# Side-chain replacements in a nanobody modelled against a NUDIX domain protein

The target is a NUDIX domain-containing protein from Actinomycetes, and the sequence used may represent only one domain of it. The site combines a strand and loop near the N-terminus with other loops and a helix near the C-terminus. The binder is a 125-residue nanobody. All structures here are computed, and every change in binding is a prediction, not a measurement.

Target sequence: MVAMVQPHQNALIDVRILLLRGEDVLMTQLSAGRFNGRWNVPGGHASPGEDVLSASVREVREEVGLGVQPEDLVFSSVSHHRPPTRSEKVTFTFSSRSFTGEPYAAEPDRAAVVRWMSLDDLPAALMPQAAVSLKLFRQEELFHTYGLGGVSGLEAGGD

Starting nanobody sequence: QVQLVESGGGSVQAGGSLRLSCAASGQTSSIYAVGWFRQAPGKEREGVAALNIQRVVKYYADSVKGRFTVSLDNAKNTVYLQMNSLKPEDTALYYCAATLKPRRDLLDESSYAYWGQGTQVTVSA

Folding the sequences together gives this model.
């Protein structure tokens, strides 16, 4: 039996949201899995049929309990993560300085700590995509591609 | 339109510290960056420090790196210049300036459209 060649590749659509207050950005700390203890920014995958602005609003509310309007999301960058052995991921990063509520760990099984952190004093143990999103934001770079290594690209020491 | 008012200047002995404030009013949400400049008698005005507010990126002249720190208090629409380990050559009239547009060189005075009146800093030996 010969399987049909896929005419198009599938990629996961990911969103990351940099919520800013003064010199601080809102960070979340993962509380389970292999990356337990690493720091991330709010975000996640868009659902089928969900645009990146709607996904961003939803993820912010679900993870940290803040209300952000789509018009208050400012585009930052797109990154393309191309691992040879996993689904590709396209990440849209937005920032916002206009939101309502006070942040808290709204999904504690995934991330139990939510904290404002200075952009000049971020922890070393960042999730790779969070590190990319933060770097591109600060450098005002619109596009980046990374992650061509398989296992070594995912090792704790790889980034 | 943006108005800027500096404060915090004064006299201090070498090795001392001062904190300057740059209070902004008007269309403050439109500010892209704030810069600190200084002019000593008989010299051209020079960039000292700058803050890209949008990206929270900080720039310093080589002569002040490690001694001066720029920071933002967003709730008060105020940018600070913390000056430590002051030297007599830091004596100058200090200005804050703002731009509403992205600029390449934030230590260049030509990047800025809005200026404060200045505050004097005098450092005695």
């Amino acid at each position: 039996m010969v399987a049909m060649v896929q005419p198009h590749q599938n990629a996961l659509i990911d969103v990351r949201i940099l919520l800013l207050r003064g010199e601080d950005v809102l960070m979340t700390q993962l509380s389970a899995g292999r990356f337990n203890g690493r720091w991330n920014v709010p975000g996640g995958h868009a659902s089928p049929g969900e645009d990146v602005l709607s996904a961003s609003v939803r993820e912010v509310r679900e993870e940290v309990g803040l209300g952000v309007q789509p018009e208050d999301l400012v585009f930052s960058s797109v990154s393309h993560h191309r691992p040879p052995t996993r689904s590709e991921k396209v990440t849209f990063t937005f920032s916002s300085r206009s939101f309502t509520g006070e942040p808290y760990a709204a999904e504690p099984d995934r991330a139990a700590v939510v904290r404002w952190m200075s952009l000049d004093d971020l922890p070393a143990a960042l999730m790779p995509q969070a590190a990319v999103s933060l770097k591109l934001f600060r450098q005002e770079e619109l596009f980046h591609t990374y992650g061509l290594g398989g296992v070594s690209g995912l090792e704790a020491g790889g980034d | 339109q943006v108005q800027l008012v500096e404060s915090g200047g004064g006299s201090v002995q070498a090795g001392g510290s001062l904190r300057l404030s740059c209070a902004a009013s008007g269309q403050t949400s439109s500010i892209y960056a704030v810069g600190w400049f200084r002019q000593a008698p008989g010299k051209e005005r020079e960039g000292v420090a700058a803050l890209n507010i949008q990206r929270v990126v900080k720039y310093y002249a080589d002569s002040v790196k490690g001694r001066f720190t720029v920071s933002l208090d967003n709730a008060k629409n105020t940018v600070y210049l913390q000056m430590n380990s002051l030297k007599p050559e830091d004596t100058a009239l200090y200005y804050c300036a703002a731009t509403l547009k992205p600029r390449r060189d934030l230590l260049d005075e030509s990047s800025y459209a809005y200026w404060g009146q200045g505050t004097q800093v005098t450092v005695s030996a």

Residues are numbered sequentially along each chain, not by an antibody scheme. In the starting model, CDR2 supplies most of the contacts, reaching target Glu23, Arg97, Leu119, Asp120, Phe137, Arg138 and Glu140. Binder Tyr32 in CDR1 hydrogen-bonds to target Glu140, and framework Leu72 meets target Gly22 and Glu23. Each trial modifies the working design, the best so far, and is compared with it.

## CDR2 along the target's helix and loops

Trial 1 makes the CDR2 replacement R55Q. Binder Arg55 lies against target Phe137 and Glu140 and forms a salt bridge with the glutamate. The replacement is predicted to be strongly deleterious and is not kept. The model cannot place the variant reliably, perhaps because glutamine gives up the ion pair without offering a well-placed substitute.

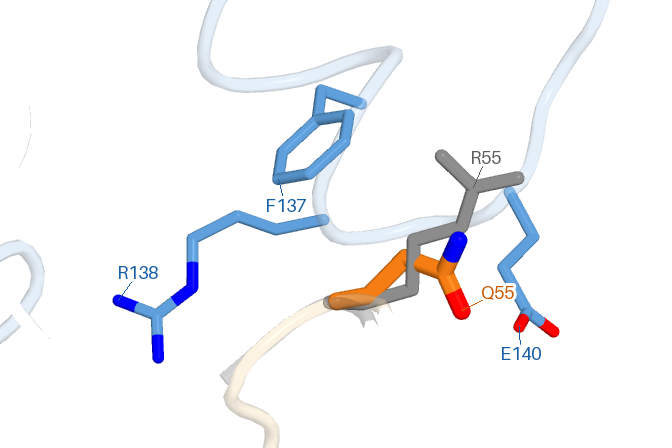
R55Q beside target Phe137, Arg138 and Glu140, with the old side chain gray, the new one orange and target residues blue. These views use one predicted model apiece and draw its polar contacts as dashes; the discussion ignores those that don't recur across predictions.

Trial 2 introduces V56R. Binder Val56 rests against target Glu23 and Leu119, while its backbone hydrogen-bonds to target Arg138. By the model, the variant is much less likely to bind, and valine stays. No dependable binding geometry emerges. A long, charged side chain probably fits poorly where a compact one meets leucine, even with a glutamate nearby.

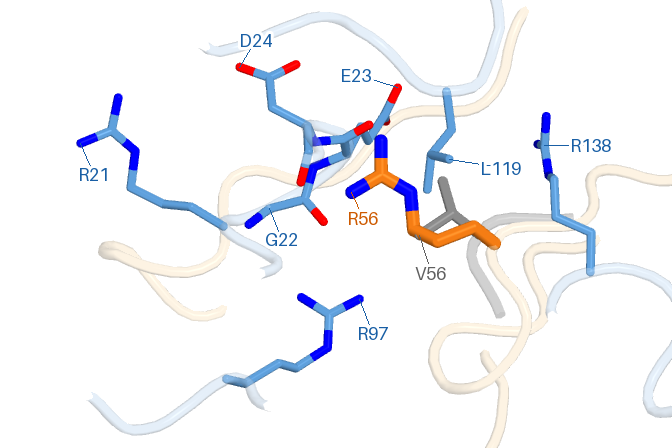
V56R laid onto the earlier design's pose, near target residues including Glu23, Leu119 and Arg138.

In trial 3, R55F puts an aromatic ring in place of the arginine that contacts target Phe137 and Glu140. This is computed to be highly unfavorable and is discarded. The variant's position on the target is uncertain. Although a ring might pair with Phe137, it cannot donate a conventional hydrogen bond, which this partly polar spot may require.

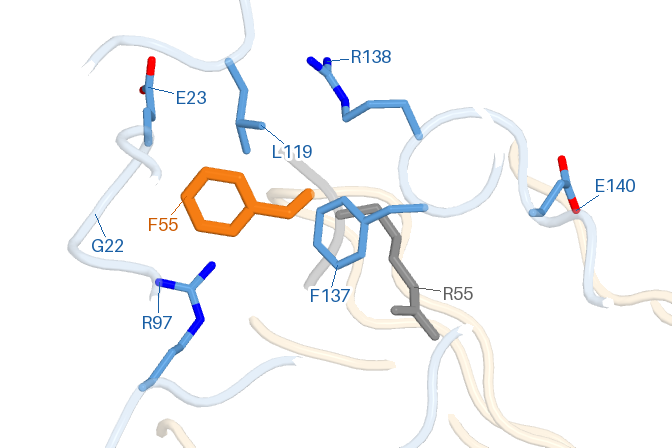
R55F among target residues including Phe137, Arg138 and Glu140.

Trial 4 combines I53L and V57K in CDR2 with R104Q in CDR3. Binder Ile53 makes a backbone hydrogen bond to target Arg97, Val57 leans on target Arg138, and Arg104 has no consistent target contact. The combination is predicted to be strongly deleterious, so the starting sequence remains the working design. No reliable complex is obtained. Lysine beside Arg138 could cause charge repulsion, but the effects of the replacements cannot be separated.

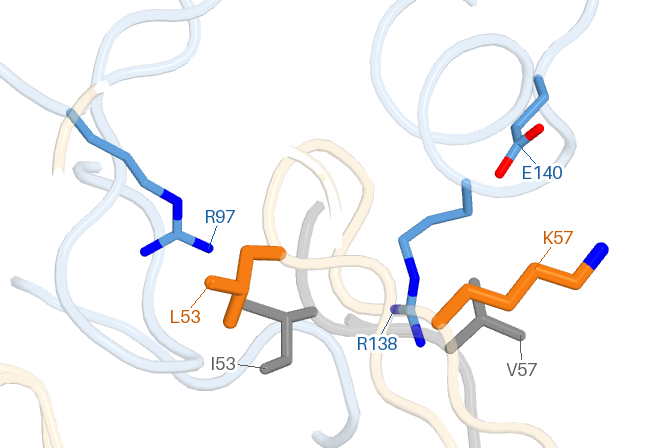
I53L and V57K with target Arg97, Arg138 and Glu140.

Trial 5, Q54N, shortens a CDR2 side chain by one methylene. Binder Gln54 only grazes target Leu20, Arg97 and Phe137. The variant is more likely to bind, by the model, and becomes the working design. Asn54 makes a backbone hydrogen bond to target Arg97, binder Tyr32 settles against Glu140, and the backbone of binder Arg55 gains a hydrogen bond to Arg138. The shorter amide may help the whole loop seat more closely.

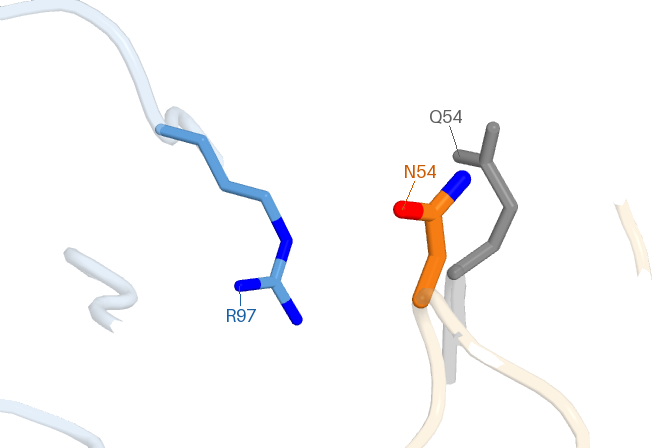
Q54N next to target Arg97.

Trial 6 tests R55N. Binder Arg55 now lies along target Phe137, Arg138 and Glu140. It has a salt bridge to Glu140, a hydrogen bond to the Phe137 backbone, and another from its own backbone to Arg138. The replacement is predicted to be beneficial and is carried forward.

Asn55 loses the salt bridge and the bond to Phe137, but touches the same residues, keeps its backbone bond and adds a hydrogen bond to the backbone of Arg138. Binder Asn54 trades its bond with target Arg97 for one with Glu140. Since glutamine is poorly tolerated at position 55, albeit with Gln54 beside it, the advantage probably lies in asparagine's short reach as well as its amide.

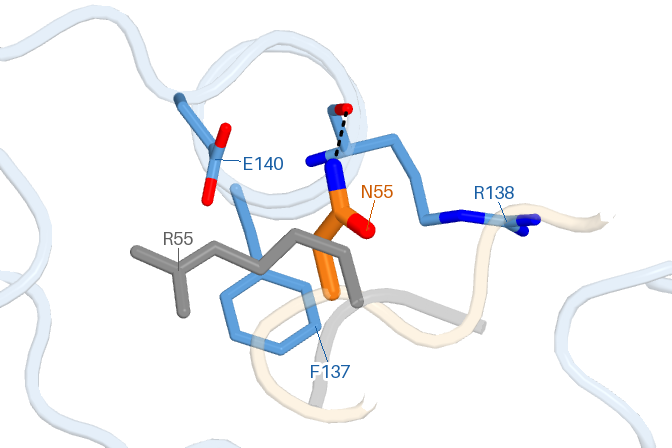
R55N with target Phe137, Arg138 and Glu140.

Trial 7 makes I53M, at the binder residue whose backbone hydrogen-bonds to target Arg97. The change is predicted to be neutral and is not adopted. Met53 merely brushes Arg97, which suggests that the lost bond contributes little.

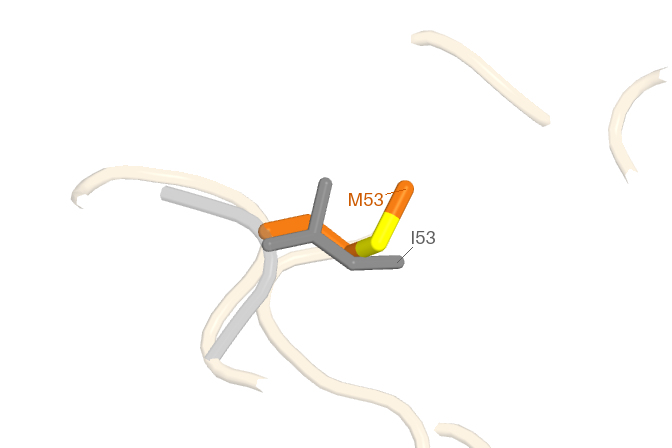
I53M, with no target residue close enough to be drawn.

Trial 8 introduces N55K, replacing the asparagine that touches target Phe137, Arg138 and Glu140 and bonds to the Arg138 backbone. The result is computed to be highly unfavorable, and Asn55 is retained. The model finds no convincing placement. Lysine could in principle pair with Glu140, but it may reproduce neither the short-range bond of asparagine nor the broad hydrogen-bonding surface of arginine.

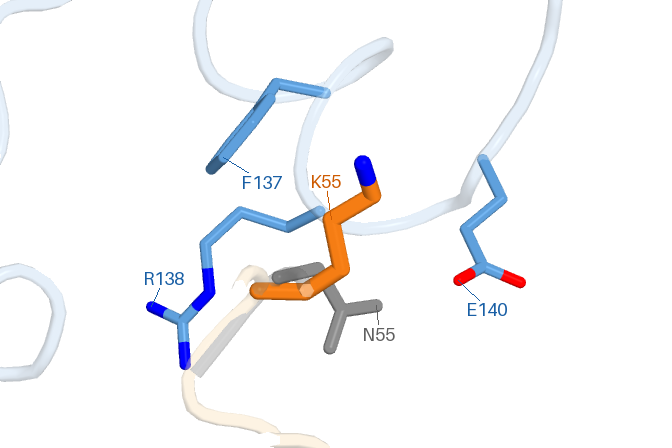
N55K with target Phe137, Arg138 and Glu140.

## The CDR2 edge and CDR3

Trial 9 joins I53M to T99V and R103P in CDR3. Binder Ile53 has its backbone bond to target Arg97, whereas Thr99 and Arg103 make no persistent contact. Together the replacements are predicted to be beneficial, and all three enter the working design.

Met53 again only skims Arg97, and Val99 and Pro103 make no lasting contact either. Binder framework Asn74 gains a backbone-to-backbone hydrogen bond with target Gly22, while binder Asn54 loses its bond to Glu140. Because I53M alone is predicted to be neutral, the CDR3 changes probably contribute, perhaps through loop shape. Direct contacts do not explain the gain, and no single replacement can be credited.

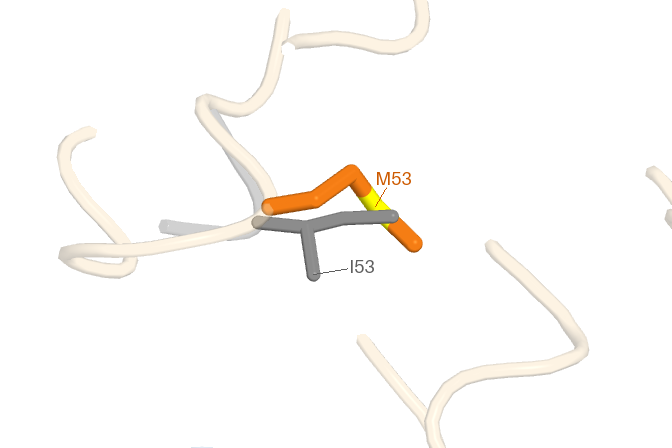
I53M, the CDR2 replacement in this trial, with no target residue near enough to show.

## Around target Arg138 and Glu140

Trial 10, N55R, puts the original arginine in place of the asparagine bonded to the target Arg138 backbone. By the model, this variant is far less likely to bind, and it is set aside. Arg55 recovers the salt bridge to Glu140 and the bond to the Phe137 backbone, and binder Asn54 bonds to target Arg97 again. However, position 55 no longer lies against Arg138 or bonds to its backbone, although its own backbone bond remains. Close fit to Arg138 appears to outweigh the ion pair.

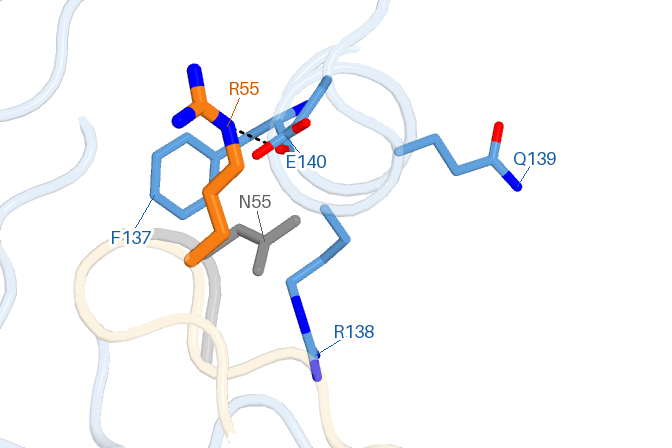
N55R with target Phe137, Arg138, Gln139 and Glu140.

Trial 11 makes N55E, again exchanging the amide that sits against target Phe137, Arg138 and Glu140. This is predicted to be strongly deleterious and is not kept. The variant has no well-defined position on the target. Glutamate cannot donate a hydrogen bond to a backbone carbonyl, and it probably repels Glu140.

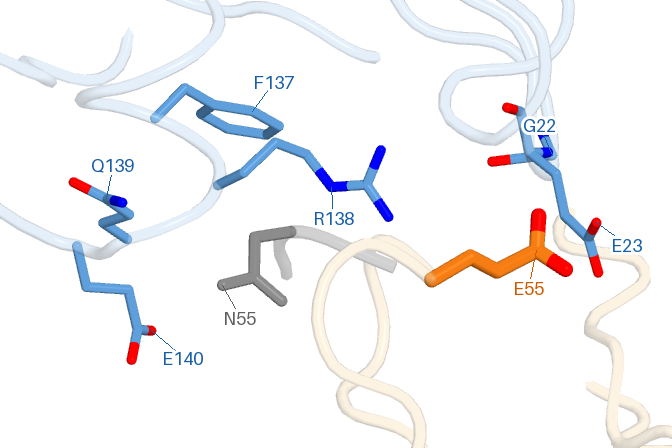
N55E laid onto the earlier design's pose, near target residues including Phe137, Arg138 and Glu140.

Trial 12 tests N54S. At this stage binder Asn54 makes only glancing contact with target Leu20, Arg97 and Phe137. The replacement is computed to be unfavorable, so asparagine stays. Ser54 lightly touches Phe137 and Glu140, and the bond between binder Asn74 and target Gly22 disappears. With both glutamine and serine faring worse, asparagine may suit the loop's conformation; its sparse contacts do not explain the preference.

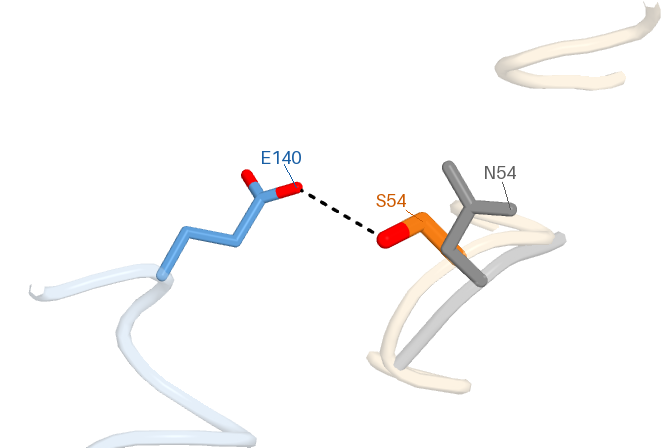
N54S near target Glu140.

Trial 13 moves to CDR1 with Y32R. Binder Tyr32 rests against target Glu140 and hydrogen-bonds to it. The variant is less likely to bind, by the model, and is dropped. Arg32 forms no salt bridge or other stable target contact. Binder Asn54 picks up a bond to Glu140, but binder Asn74 loses its bond to Gly22. The rigid tyrosine ring probably positions a donor better than flexible arginine does.

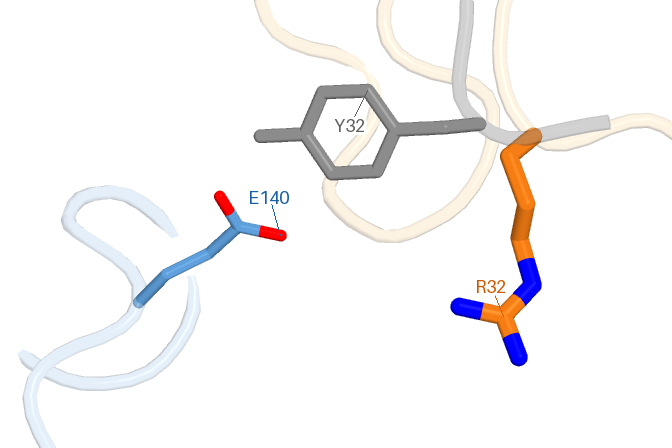
Y32R near target Glu140.

Trial 14 combines L51I, N52R and N54F in CDR2. Binder Leu51 has no consistent target contact, Asn52 hydrogen-bonds to target Glu140, and Asn54 grazes Leu20, Arg97 and Phe137. The set is predicted to be deleterious and is not adopted.

Ile51 brushes target Glu23, and Arg52 forms a salt bridge with Glu140. Phe54 lies against target Val74 and Phe137, with a backbone bond to Arg97, while binder Asn55 gains a bond to the Phe137 backbone. Binder Asn74 again loses its bond to Gly22. The bulkier loop may shift the framework, but no single replacement can be blamed.

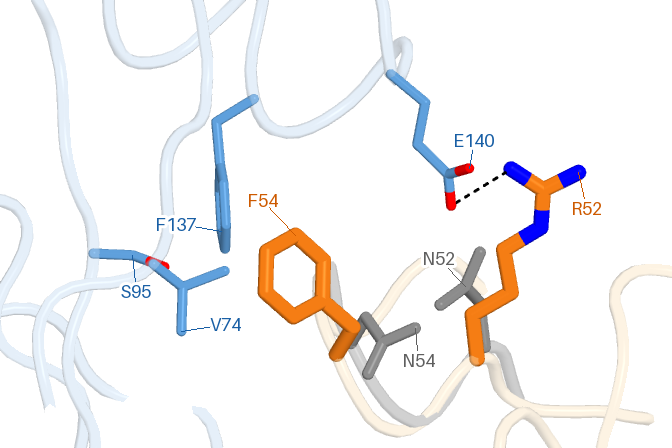
N54F and N52R with target Val74, Ser95, Phe137 and Glu140.

Trial 15 introduces V57R, where binder Val57 leans on target Arg138. This is computed to be unfavorable, and valine is retained. Arg57 still touches Arg138, but the backbone bonds from binder Val56 to Arg138 and from binder Asn74 to Gly22 are lost. Added bulk and like charge probably displace the loop, consistent with the lysine-containing variant of trial 4.

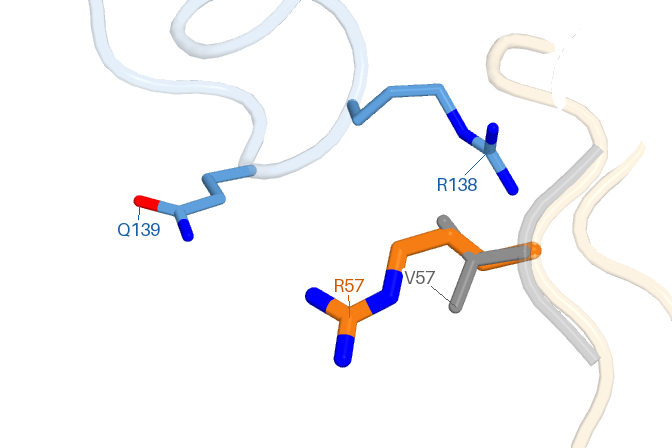
V57R with target Arg138 and Gln139.

## The assembled interface

The best design is that of trial 9, carrying I53M, Q54N, R55N, T99V and R103P. It is predicted to be much more likely to bind than the starting nanobody, although confidence in its modelled interface is only moderate.

Final nanobody sequence: QVQLVESGGGSVQAGGSLRLSCAASGQTSSIYAVGWFRQAPGKEREGVAALNMNNVVKYYADSVKGRFTVSLDNAKNTVYLQMNSLKPEDTALYYCAAVLKPPRDLLDESSYAYWGQGTQVTVSA

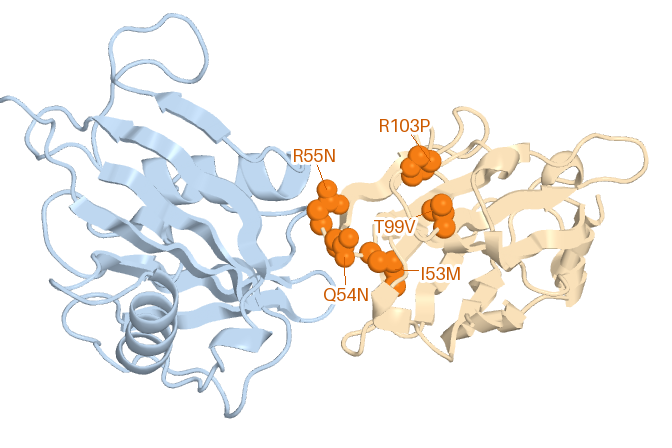
The final complex, with the target pale blue, the binder pale orange and side chains that differ from the start as orange spheres.

The predictions favor a compact CDR2 fitted closely against target Phe137, Arg138 and Glu140. Binder position 55 prefers asparagine, whose short amide reaches the Arg138 backbone, and asparagine is also the best residue tried at position 54. Small nonpolar side chains suit position 56, against target Glu23 and Leu119, and position 57, against Arg138. Neutral hydrogen-bond donors, binder Tyr32 and Asn52, serve target Glu140.

Binder Lys58 forms salt bridges with target Glu23 and Asp120, and framework Leu72 and Asn74 hold the target's Arg21–Glu23 segment, while binder Lys76 sits close to the like-charged target Arg97. None of these positions is varied, so their side-chain preferences remain untested.

The predictions disfavor longer or aromatic side chains at position 55 and arginine at positions 32, 56 and 57. They give no reason to add positive charge simply to pair with Glu140, and favor preserving the backbone hydrogen bonds to target Arg138 and Gly22.